Interviewer: The target is a SiaC family regulatory phosphoprotein domain-containing protein from Cytophagales, with this sequence: MENLSIEPSKFSPQVDFDGDTGSLEIKGASFMEHPLEFYDPILAWLDQFAKVPHPKSTLKVHLSYFNSGSSGIIFDIFQLLEEKAAMSPVSIEWHVDPNDEEMLAEGEEFKECFEKLDFNIIQN

The starting minibinder is: SKAAEAHAARVTKEFFANFAELERLRANPKPSRAERIAIKRLIYLLKRLLRTNPDNTRIQPYKAYVHSLQ

Predicted complex (target, then binder):
């Protein structure tokens, strides 16, 4: 499958998905008024990616902020990857900026929700 | 703070919207993947709301019910 790369904008994160290596990254901030328009191709890509086993898949998430509309989509991303984890190894890296207690708490809650994912909180 | 209150209001709205969606899905007599995911999402939202306000009187009545659906 082709790789997916999206440049960051004022309201949307940078996305770099490599389907050959299983190295996936979302970085920046996500507070678009209509996040589904942005995330539809990302969700479609991940749906295809999740159907095929990989030796290892890693999603790195480093968000300084996300709104409630984005949180529902982030949940859907982790759900797809948790289902993939039953087929082949998947890990999540949730990166938290220094002193960002809110992002730490958000990561811990996702970690608790997705017990079958290897979910790692990375505090910088 | 004002930011924390605004966030909690948005998560509360999301909880009740998803609760209504679960009720719609449960009208179908066949269990589904969508129903299981909806239950999981409600548990996630409930934990977020109760972390910031454990005595949330709007959400507390749903705690036992939502967990019983797992």

Designer: All structures and binding outcomes here are computed predictions, not measurements.

Interviewer: Does R41H disrupt the binder's association with the target?

Designer: No, predicted association improves, and this design becomes the incumbent. In the binder's second helix, R41 rests on target F75 and forms a salt bridge with D76. Histidine gives up the bridge but touches both G72 and F75. Binder Y44 and R48 also gain contact with target S71, so a closer fit may make up for the lost charge pair.

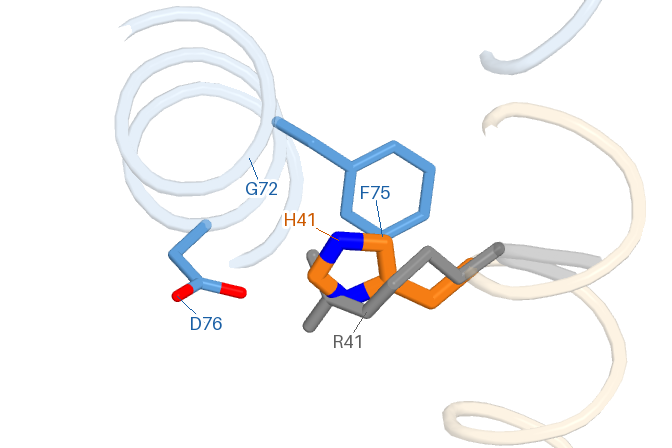
R41H, with the old side chain gray, the new one orange and target G72, F75 and D76 blue. The close-ups each come from a single predicted structure, whose polar contacts are dashed; the text follows the consensus of the predictions, so the two can differ.

Interviewer: What's Y44R likely to do to binding?

Designer: Likely diminish it greatly. Y44, a helical turn along, lies against target S71, F75, F110 and C113. With arginine, the binder cannot be placed reliably. That largely nonpolar patch probably suits an aromatic ring better than a charge.

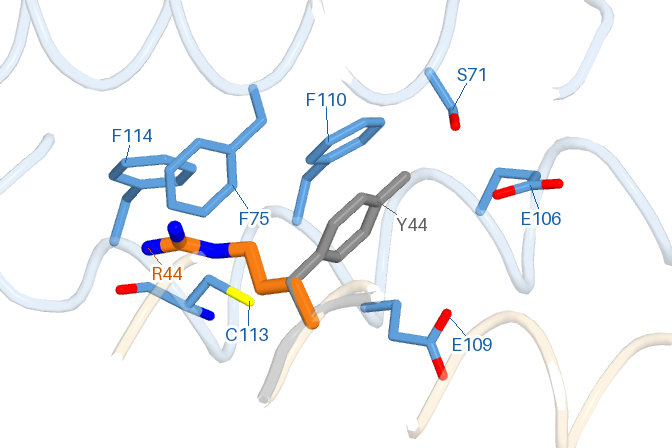
Y44R laid onto the earlier pose, with target S71, F75, F110 and C113.

Interviewer: What does R48V do to the strength of the complex?

Designer: It weakens the modelled complex sharply. R48, another turn along, touches target S71 and pairs with E106. Valine is short and uncharged, so presumably cannot do the same, and no dependable binding mode emerges.

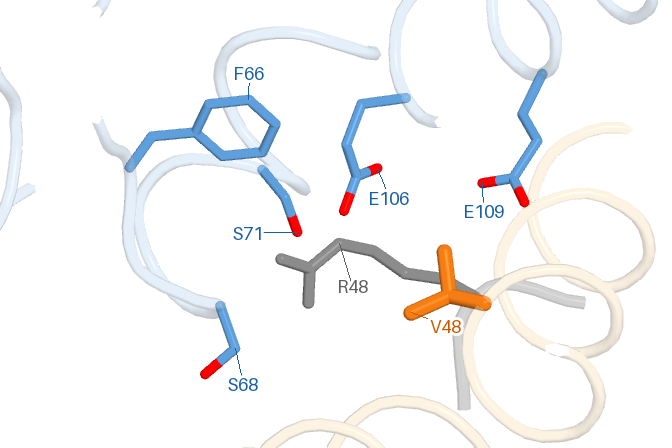
R48V near target S71, E106 and E109.

Interviewer: Is K47N bad news for binding?

Designer: Yes, the prediction is much worse. K47, also in the second helix, forms a salt bridge with target E112, whereas asparagine only grazes E109 and E112. Binder H41 and Y44 lose some packing too. Lysine's length and charge may both help beside these acidic residues.

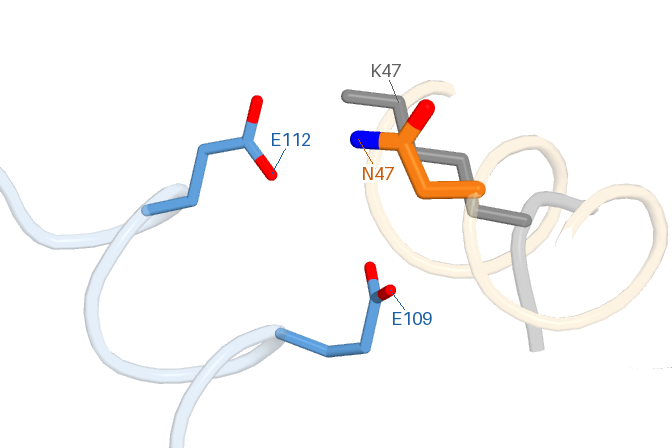
K47N beside target E109 and E112.

Interviewer: Tell me what K47Y does to affinity for the target.

Designer: It lowers predicted affinity steeply, leaving the binder's placement uncertain. Tyrosine is larger than asparagine but equally unable to form a salt bridge with target E112, which suggests that bulk cannot replace the charge.

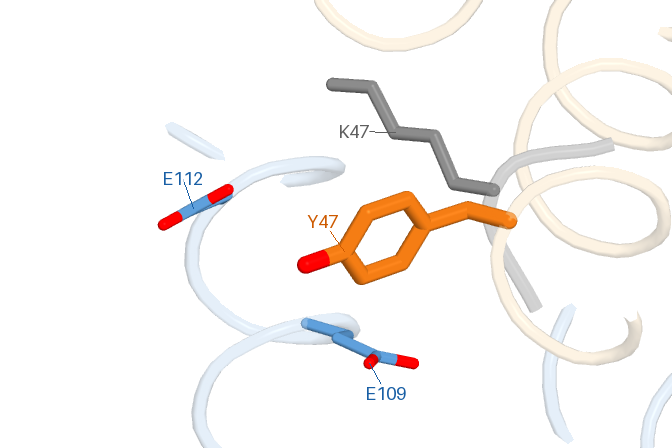
K47Y beside target E109 and E112.

Interviewer: After K40M, does binding go down?

Designer: Yes, it is expected to fall a long way. From the second helix, K40 lies across target F75 and F114, hydrogen bonds to Q79 and pairs with E82. Methionine yields no convincing complex. It has similar length, so the missing charged tip is the likely cause.

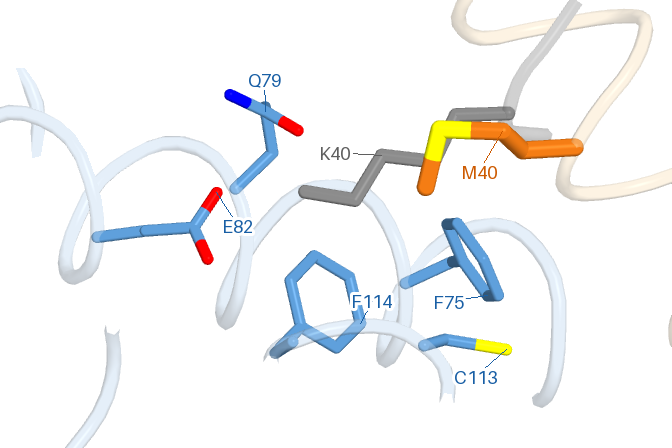
K40M among target F75, Q79, E82 and F114.

Interviewer: Does R36Q disrupt association?

Designer: No, association is predicted to improve. Neither arginine nor glutamine at this second-helix position keeps a lasting contact with the target, so the contacts don't explain the gain. The incumbent now carries R36Q and R41H.

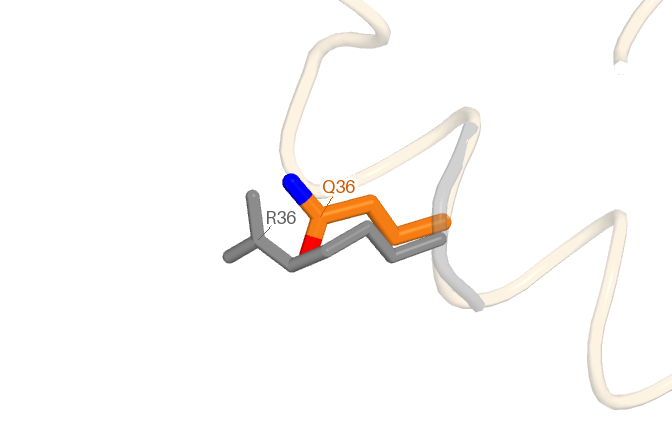
R36Q, with no target residue close enough to be drawn.

Interviewer: What are Y44I and R48L together likely to do to binding?

Designer: Likely diminish it severely. In the incumbent, Y44 covers target S71, F75, E109, F110 and C113, while R48 meets target S71 and pairs with E106. The aliphatic replacements remove a ring and a charge, and no reliable arrangement is found. This design cannot separate their effects.

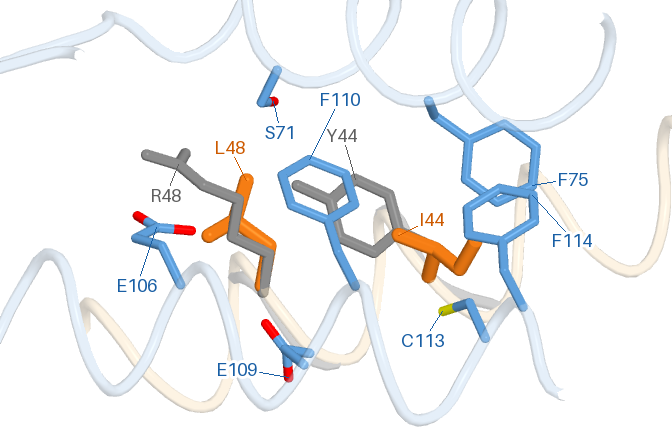
Y44I and R48L laid onto the earlier pose, with target S71, F75, E106 and F110.

Interviewer: What do K40Y and R51F do to the strength of the complex?

Designer: They weaken it greatly in the prediction, and the binder sits differently. Y40 hydrogen bonds to target Q79 and E83 but lacks lysine's bridge to E82. R51, further along the second helix, pairs with target E106 and E109; phenylalanine instead settles on the patch around target F75 and F110 that binder Y44 occupies in the incumbent. The new packing apparently cannot repay the lost salt bridges, though neither edit can be blamed alone.

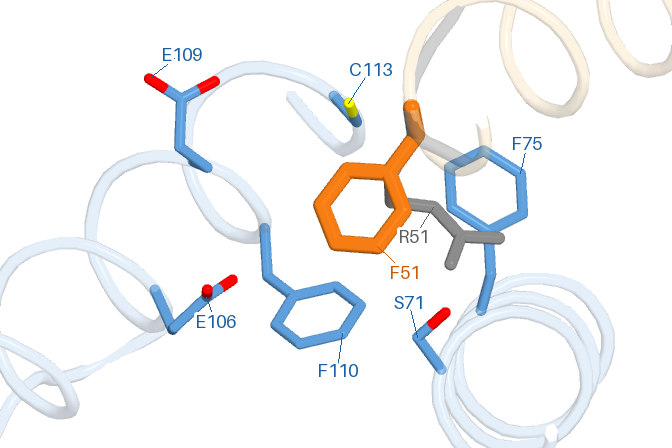
R51F, with the old binder laid onto the new pose, near target F75, E109, F110 and C113.

Interviewer: Is R48N bad news for binding?

Designer: Yes, predicted binding is worse. Asparagine hydrogen bonds to target E106 and E109, but loses the S71 packing and the E106 salt bridge. Hydrogen bonds also disappear from binder E14 to target S68, and from binder H41 to target G72 and D76. Neutral polar contacts seem only a partial substitute.

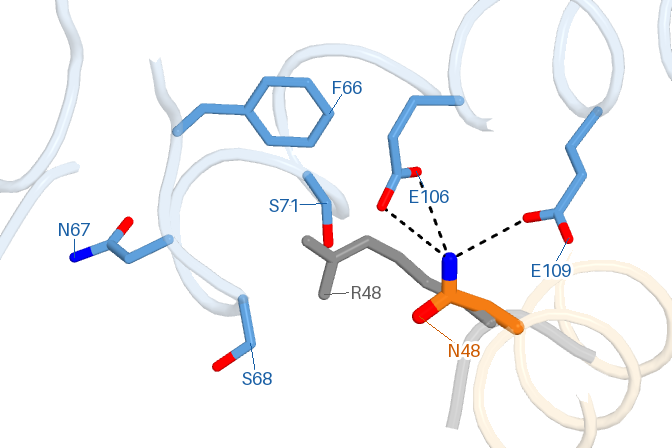
R48N near target S71, E106 and E109.

Interviewer: Tell me what K47Y does to affinity now that R36Q is present.

Designer: It again lowers computed affinity sharply, with no trustworthy placement. In this incumbent K47 merely brushes target E109, so a lost salt bridge cannot be the whole story. Its charge may help at a distance, but the contacts don't settle that.

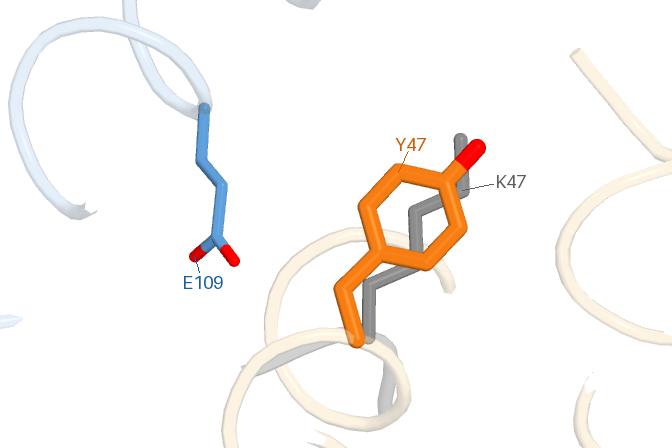
K47Y beside target E109.

Interviewer: After R48Q, does binding go down?

Designer: Yes, modelled binding drops heavily. Glutamine offers a hydrogen bond to target E106 in place of arginine's salt bridge and packing. Binder E14, K40 and H41 also lose hydrogen bonds to target S68, C113 and G72, respectively. Why it fares worse than asparagine is unclear.

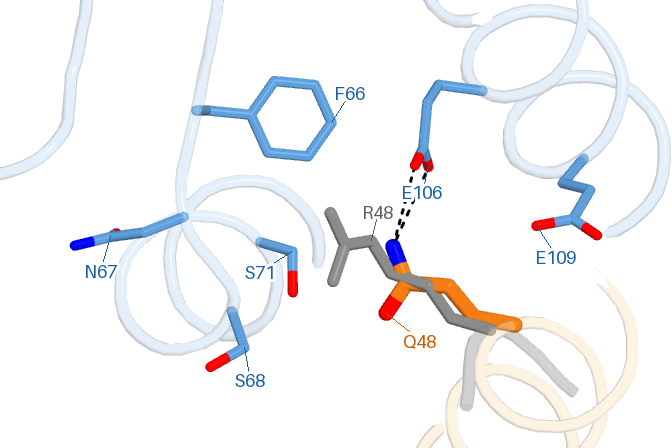
R48Q near target S68, S71 and E106.

Interviewer: Do R33S and R48K together disrupt association?

Designer: Yes, severely, according to the prediction. Serine, early in the second helix, loses R33's salt bridge to target E83. K48 keeps the bridge to target E106 but not arginine's packing, and the same hydrogen bonds vanish elsewhere as with R48Q, although binder K47 regains target E112. Charge alone may be insufficient at 48, but R33S could also account for the loss.

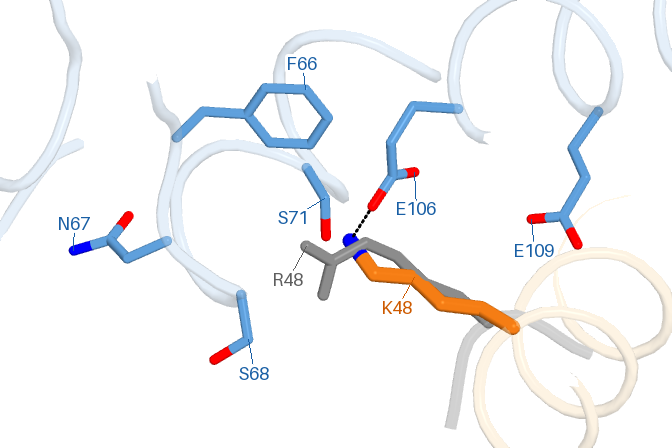
R48K near target S68, S71 and E106.

Interviewer: What's R48L alone likely to do to binding?

Designer: Likely diminish it greatly, even with binder Y44 intact. Leucine scarcely reaches target S71 and E106, the salt bridge is gone, and those same hydrogen bonds are lost elsewhere. A shorter, nonpolar side chain seems poorly matched to this polar site.

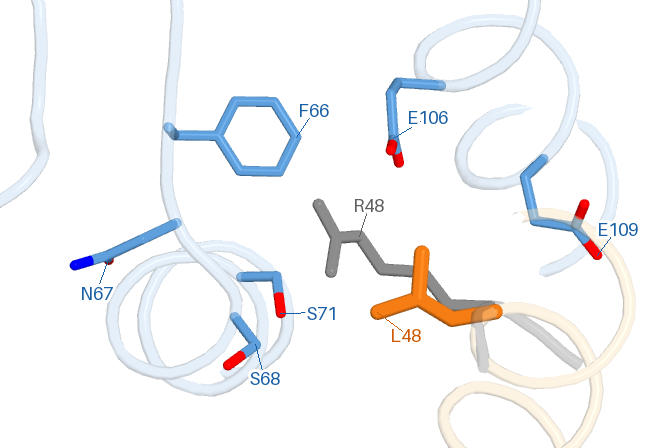
R48L near target S71 and E106.

Interviewer: What does R48Y do to the strength of the complex?

Designer: It weakens the predicted complex. Tyrosine touches target F66, N67, S68, S71 and E106, and hydrogen bonds to the backbone of F66 and S68. However, the E106 salt bridge goes, as does binder K40's hydrogen bond to target Q79. The broad contact may offset only part of that cost.

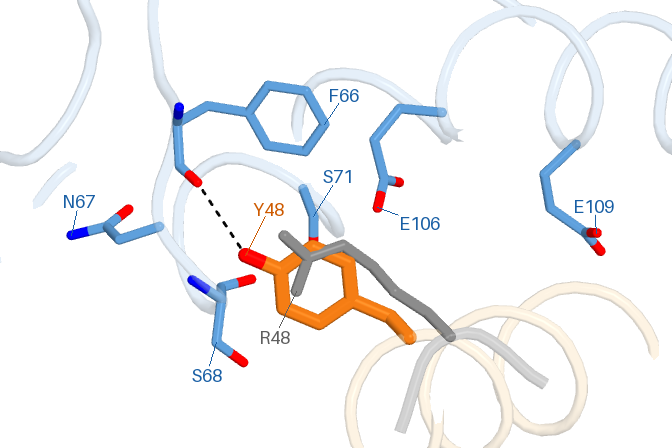
R48Y with target F66, N67, S68, S71 and E106.

Interviewer: Are H41R and V66I together bad news for binding?

Designer: No, predicted binding improves, and both are kept. The restored R41 holds histidine's contacts with target G72 and F75, including the G72 backbone hydrogen bond, and turns a hydrogen bond with D76 into a salt bridge. Binder R48 also gains packing and a backbone hydrogen bond at target F66. The binder's own position 66, in its third helix, has no consistent target contact with either side chain. The salt bridge plausibly helps, but neither edit is isolated.

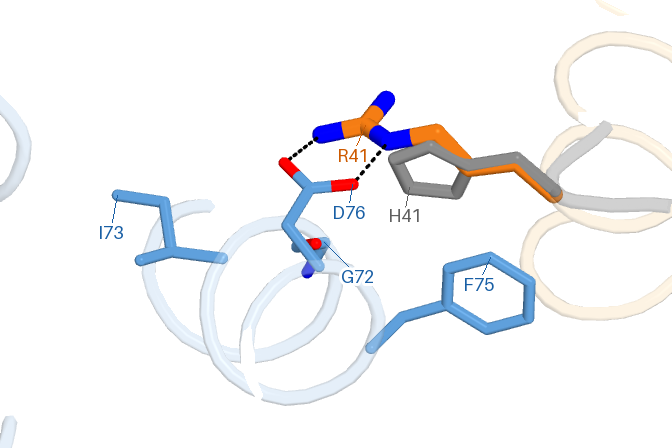
H41R with target G72, I73, F75 and D76.

Interviewer: Which design is best overall?

Designer: That last one, with this sequence: SKAAEAHAARVTKEFFANFAELERLRANPKPSRAEQIAIKRLIYLLKRLLRTNPDNTRIQPYKAYIHSLQ

It is predicted to bind far better than the start, with a confidently modelled interface. Yet it differs only by R36Q and V66I. Neither residue steadily touches the target, so their influence is presumably indirect.

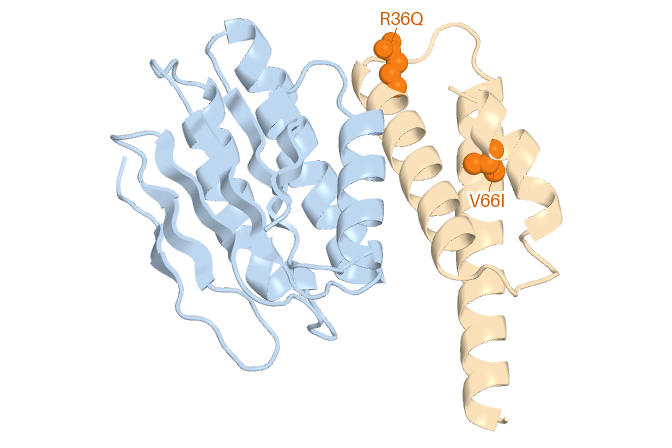
The final complex, with the target pale blue, the binder pale orange and the side chains changed by R36Q and V66I as orange spheres.

Interviewer: What does this target want from a binder?

Designer: The predictions favor a helix with an aromatic residue surrounded by long, positive side chains. Binder Y44 covers the target's F75, F110 and C113 patch. Binder K40 and R48 combine packing with salt bridges to target E82 and E106, respectively, and every replacement tried for them fares worse. Position 41 accepts histidine or arginine against target G72 and F75, and 47 favors lysine even when its contact is light.

Around that core, binder R51 pairs with target E102, E106 and E109, binder R33 with target E83, while binder I37 and E14 meet target Q79 and S68, although none is tested alone. The predictions argue against removing the ring at 44 or trading the positive charges at 40, 47 and 48 for neutral side chains, even ones that add hydrogen bonds or packing.